# Shaping a minibinder for an archaeal thioredoxin-like protein

The target was a thioredoxin-like fold domain-containing protein from a Thorarchaeota archaeon.

Target sequence: MPGDNAFIPYHSTTSLPLPSGKVRRIHTPGGLALKPTLYLFTQDGCANCPAAKAVVNEAFEGSDVQVRTMDLREMDSDLEYILLEHQIFVASTPAIIVENNGSMKLLYSGKIPDVETIRREVREFR

Starting binder: DDIEITIYRREENGEDSYKFKFKLKSGKEFYIYYSPDNSYIDYDNLTKEEKKIVLKAAKIVRELL

This is the structural model for those sequences.
Amino acid sequence: MPGDNAFIPYHSTTSLPLPSGKVRRIHTPGGLALKPTLYLFTQDGCANCPAAKAVVNEAFEGSDVQVRTMDLREMDSDLEYILLEHQIFVASTPAIIVENNGSMKLLYSGKIPDVETIRREVREFR
Amino acid sequence: DDIEITIYRREENGEDSYKFKFKLKSGKEFYIYYSPDNSYIDYDNLTKEEKKIVLKAAKIVRELL
């Protein structure tokens, strides 16, 4: 076995009926929700990242959604651990993750949503 | 050092998807799934030290992709 223990006979049979991110209880007491945070992961050489930045800015400029743009290769270790706790793995850019009240969900990986779609998805995640 | 890794690859519509299976020294397993439009880590009952290993594995997978 090699030291990295990677064997490369590829298997083409994997169907990935993948779970989405974790979902918290819809009802919250008191009705006071904290501001959602939307993480946009980018990297150098990412052809779709400028367009993703534009969509996210148009969707949430002036709203209560806090947008944080982060370089995938310089991800903070605390954030990386938090993503692991939610079983989220980011490898493609642009990637968009929403966080609210301790719940997180990977909305897009390697794709750019339209403005109305991402507005609706963040609204429903509240 | 002695973590076993098995890589599964699937091609769909000209795009590759991967499943990375990792086996820890404890015998526990975790998985990293990747497709161009979805990815996640699948694990159960890992200690904090084992989760540090998962983070290192995630970085390695990211470099392979």

Every structure and outcome here came from computation, and none was measured at the bench.

## The strands, loops and helix facing the target

The first variant combined D37->E and I41->T. The binder's loop residue D37 had formed a salt bridge with target K111, while I41, on the fourth strand, lay against target L84 and F89 and paired backbones with Q87. The swaps were predicted to diminish binding sharply, so the starting design remained the parent sequence. No reliable complex emerged, perhaps because small, polar threonine covered that hydrophobic patch poorly.

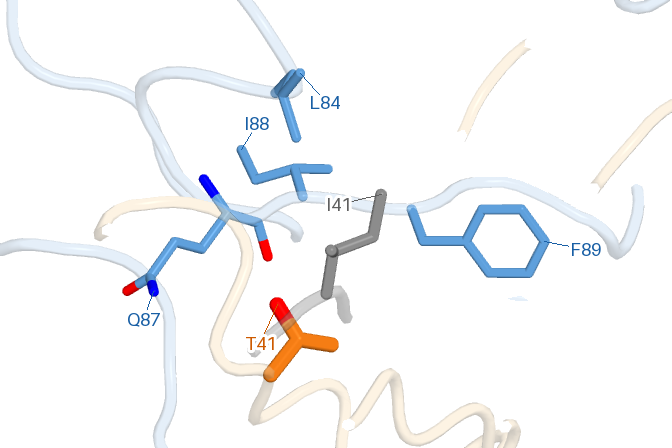
I41->T beside target L84, Q87 and F89, with the old side chain gray, the new one orange and target residues blue. The close-ups each come from a single predicted structure, whose polar contacts are dashed; only those that persist from model to model count as bonds in the text.

Next came E4->N, R9->Q and R62->Q. In the binder, E4 had no lasting contact and R9 grazed target Y10, but helix residue R62 touched target L72, F89 and A91, bridged to E80 and hydrogen-bonded to the V90 backbone. This combination was expected to hurt. Glutamine kept only target F89 and V90, suggesting that arginine's reach and charge mattered.

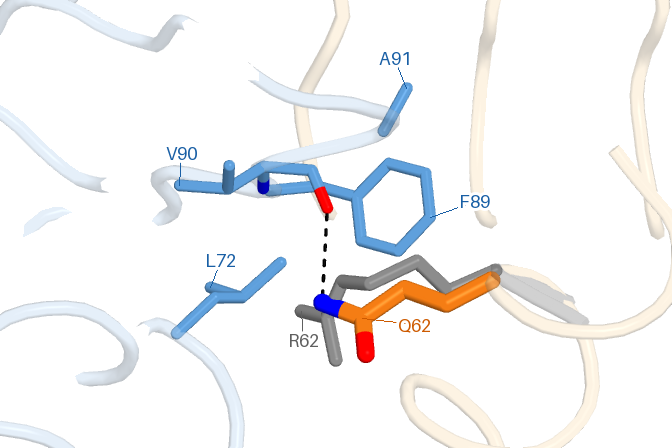
R62->Q among target L72, F89, V90 and A91.

D2->N, away from the target, and R9->K accompanied Y43->F. The binder's loop residue Y43 had nestled against target L84 and Q87, hydrogen-bonding to both. Predicted binding hardly moved, and the swaps were not kept. The new lysine met target Y10, while phenylalanine preserved the packing but lost the bond to the target's L84 backbone, so the hydroxyl seemed dispensable.

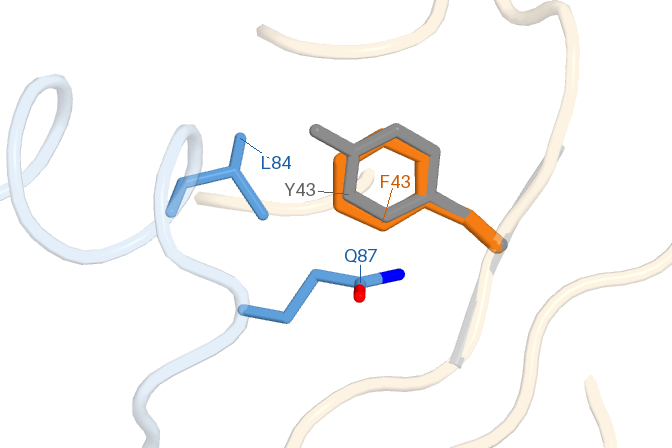
Y43->F beside target L84 and Q87.

What about Y43->N at that same contact, with E4->N and R9->W on the outlying first strand? Binding was expected to suffer badly. The model found no dependable arrangement. Asparagine may have been too short and polar to cover target L84, though the bulky tryptophan could also have contributed.

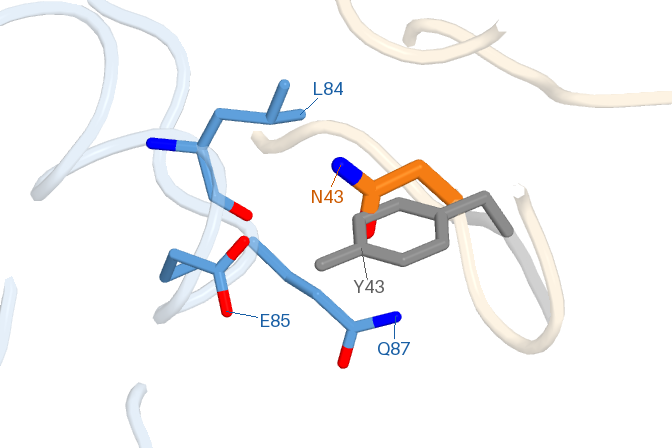
Y43->N near target L84, E85 and Q87.

R10->E and Y34->H replaced an arginine that brushed target H11, S12 and S15, and a third-strand tyrosine that touched target A91 and hydrogen-bonded to S92. The prediction was essentially unchanged, and the parent sequence stayed. Glutamate bonded to the backbone of target S15 and L16, while histidine kept A91 but lost S92. Gains and losses may have cancelled as the binder shifted.

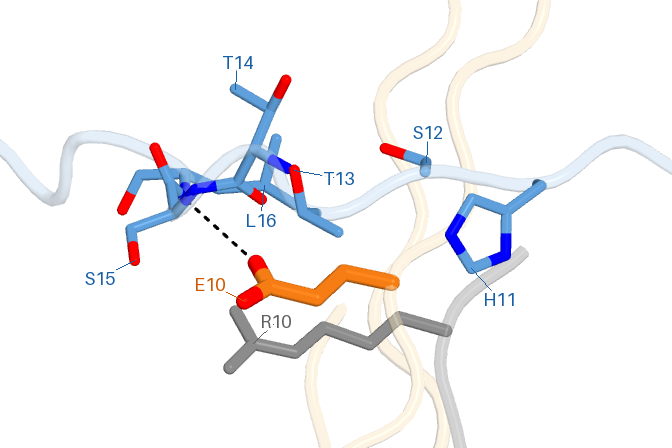
R10->E along the target stretch from H11 to L16.

Then came I32->V, D37->P and I60->M. Binder I32 had rested on target F89, D37 had paired with target K111, and I60 had no regular partner. A steep fall in binding was predicted, with no convincing complex. Proline may have distorted the loop, or the shorter valine left a gap.

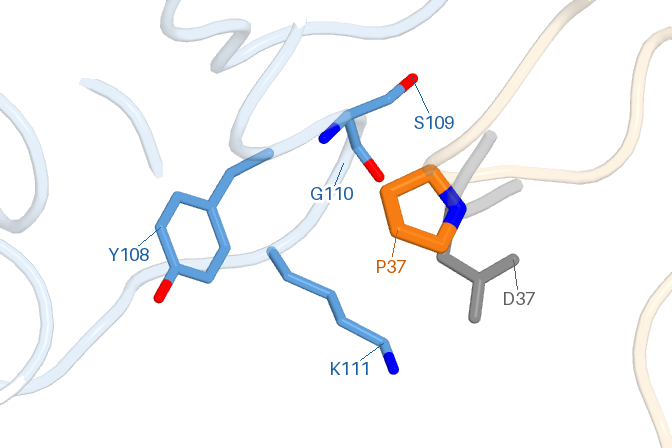
D37->P near target Y108, S109, G110 and K111.

P36->L, I41->M and Y43->K changed a loop proline that skimmed target S92, S109 and G110, plus two residues covering target L84. They were expected to hurt greatly. The binder could not be placed with confidence, plausibly because two neighbouring hydrophobic contacts were disturbed together.

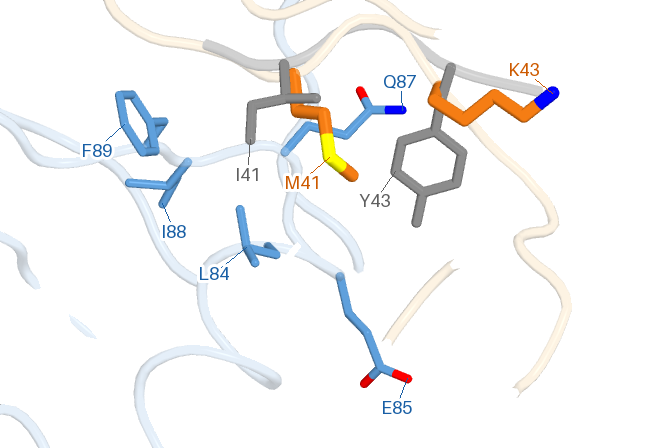
I41->M and Y43->K facing target L84, Q87 and F89.

I3->V and E4->Q, both outside the interface, came with R62->N, at the arginine spanning target E80 and F89. This variant was predicted to diminish binding severely. Asparagine only grazed target L72, F89, V90 and A91, and the salt bridge vanished. As with glutamine, a shorter, neutral side chain seemed unable to span the site.

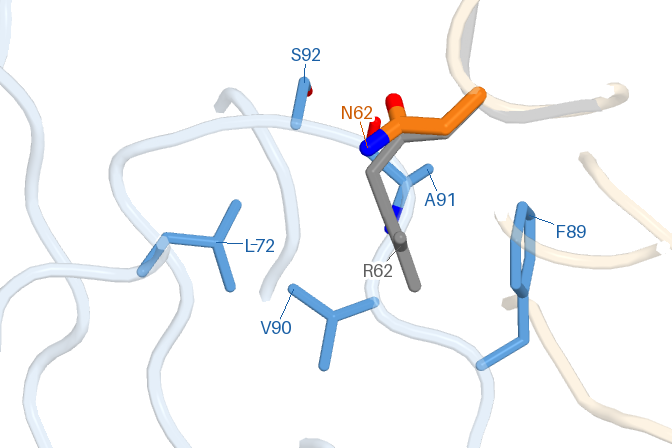
R62->N near target L72, F89, V90 and A91.

## Around target F89, K111 and Y81

P36->L returned at its glancing contact, now with V61->I, where the helix met target F89. Expected binding held level, and neither swap was retained. Both new residues made the same contacts as the old. That suggested leucine had not been the main trouble in its earlier appearance.

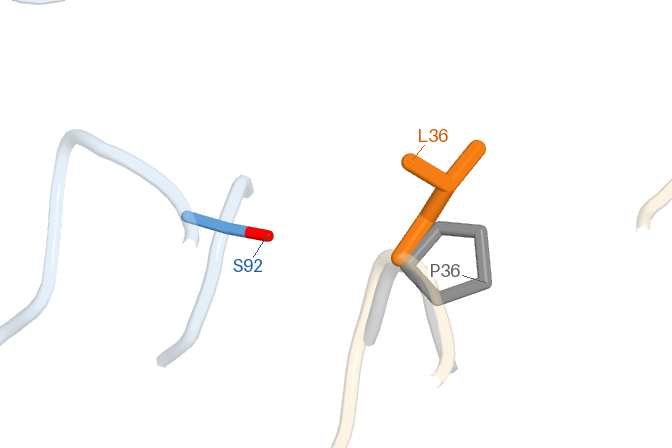
P36->L beside target S92.

Y33->F and D37->Y altered a faint contact with target F89 and the salt bridge to target K111. They were predicted neither to help nor to hurt, and were left behind. Phenylalanine found target F7, and tyrosine still lay against K111, so the charge pair appeared replaceable.

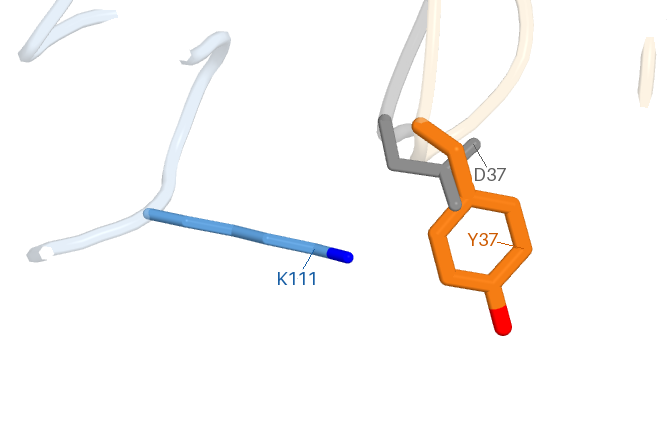
D37->Y beside target K111.

D2->K and K52->M changed two binder residues with no consistent target contact. The pair was predicted to boost binding and entered the parent sequence. From the helix, M52 now settled against target Y81. Flexible, nonpolar methionine suits an aromatic face, making it the likelier contributor, although the swaps were never separated.

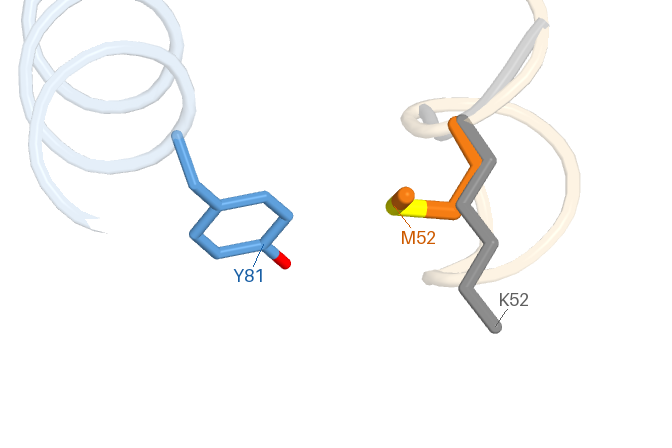
K52->M beside target Y81.

## The fourth strand and its flanking loops

On this new parent sequence, P36->S, I41->M and Y43->M revisited the lightly engaged proline and the two residues holding target L84 and Q87. Predicted binding dropped steeply, and no trustworthy complex appeared. Every replacement of binder I41 had now gone this way, hinting that its branched hydrophobic shape mattered, though it never changed alone.

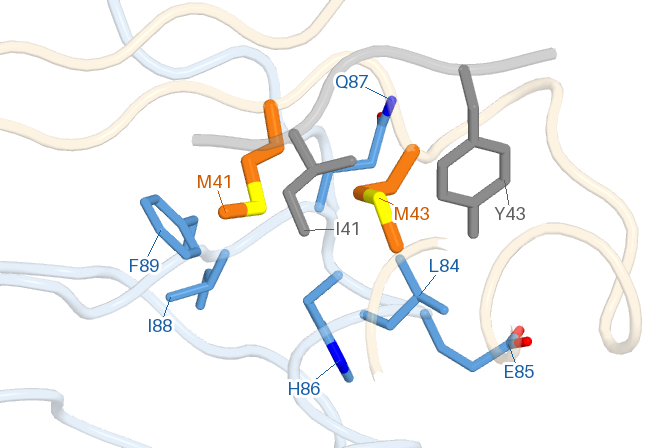
I41->M and Y43->M facing target L84, Q87 and F89.

D37->W, S39->V and K48->F followed. Binder D37 had paired with target K111, S39 had touched target F89 and hydrogen-bonded to its backbone, and K48 had leaned on target Y81. The trio was expected to hurt substantially. There was no reliable structure to inspect, but valine's lack of a hydroxyl, or crowding by the new rings, might have been responsible.

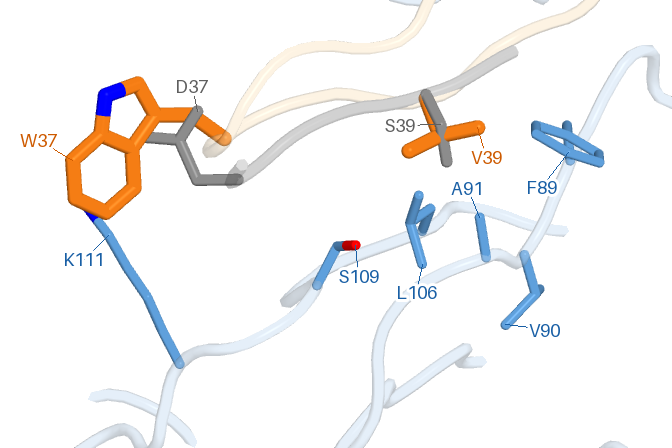
S39->V and D37->W near target F89, A91, S109 and K111.

P36->R, Y40->F and L65->F all changed marginal contacts: the first around target S109, the second at Q87 and F89, the third at F89 and A91. Together they were predicted to diminish binding. Binder F40 reached target I8, but F65 made no stable contact and R62 slipped off target F89. Thinner coverage of that ring was a possible cause.

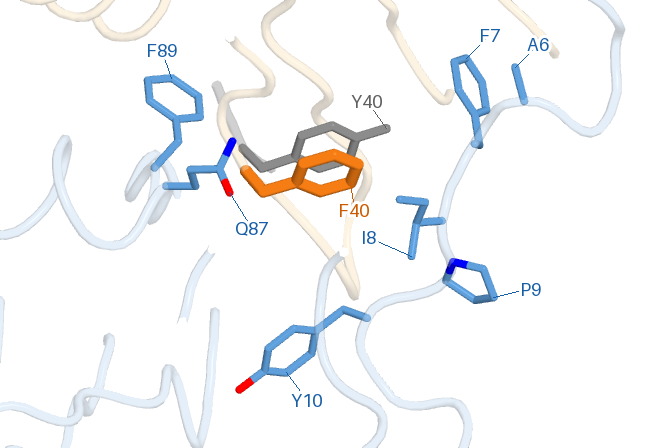
Y40->F near target F7, I8, Q87 and F89.

## The helix and the edges of the interface

Another variant carried R10->E, Y31->S and K59->R. In the parent sequence, R10 lay against target F7, Y31 had no steady partner, and K59 now only skirted target E80. These swaps were expected to help, and all three were carried forward. Binder E10 and S31 made no lasting contacts, but R59 formed a salt bridge with target E80, and binder L65 closed onto target F89. Arginine's broad charged tip may have engaged the acid better, though no swap could take sole credit.

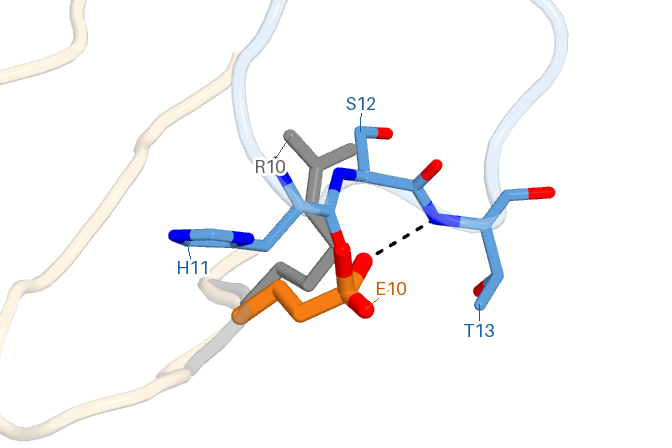
R10->E near target H11, S12 and T13.

I3->V, off the interface, was then paired with V61->A, where valine touched target F89. Binding was predicted to diminish. Alanine still reached the ring, and the shifted binder picked up contacts with target S15, L16 and P17. The contacts alone did not explain the loss, although a smaller side chain would bury less surface.

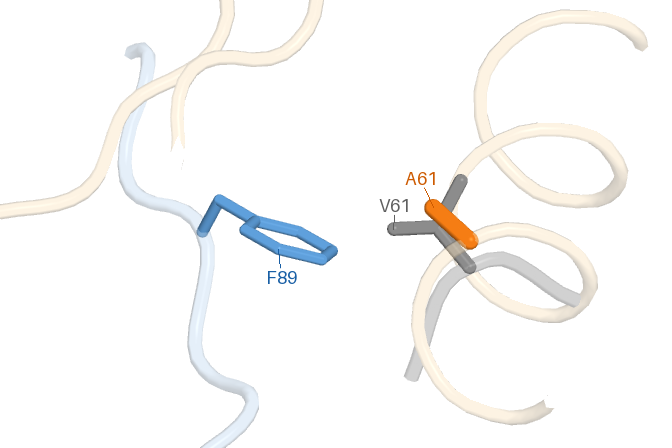
V61->A beside target F89.

D1->Q and I5->L, both clear of the target, joined Y43->M at the contact with target L84 and Q87. No real change in binding was expected, and the parent sequence stood. Methionine lost the hydrogen bond but still covered target L84, while binder I41 took up packing against target Q87. An aromatic ring was apparently optional here.

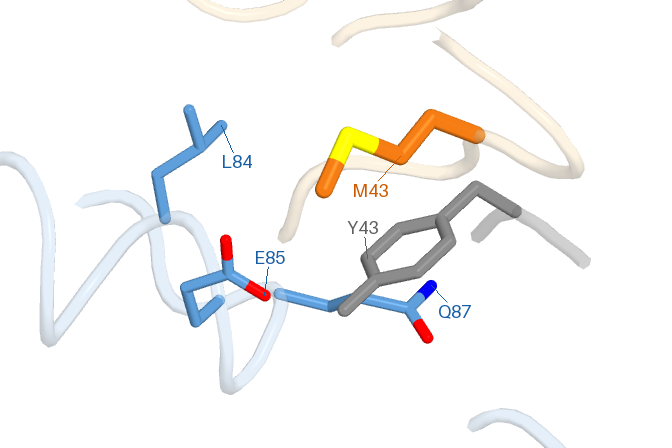
Y43->M near target L84, E85 and Q87.

## The whole interface

The best design carried D2->K, R10->E, Y31->S, K52->M and K59->R, which together were predicted to boost binding greatly over the start.

Final binder: DKIEITIYREEENGEDSYKFKFKLKSGKEFSIYYSPDNSYIDYDNLTKEEKMIVLKAARIVRELL

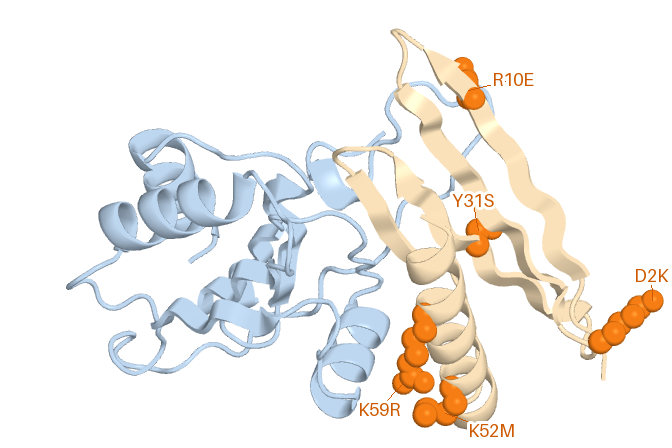
The final complex, with the target pale blue, the binder pale orange and the side chains that differ from the start as orange spheres.

So what did this target want? The predictions favored hydrophobic cover for its F89, L84 and Y81. Binder I32, I41, A58, V61 and L65 surrounded the first, I41, Y43, V54 and L55 covered the second, and M52 and L55 met the third. Binder position 43 accepted tyrosine, phenylalanine or methionine, and position 61 valine or isoleucine.

Around that core, they favored binder arginines at 59 and 62 facing target E80, and retained binder K51 opposite target E85, along with hydrogen bonds from binder S39 and I41 to the target backbone. They argued against shortening binder R62 or V61, replacing I41 or S39, and putting asparagine or lysine at 43, although each of those warnings came from swaps made in combination.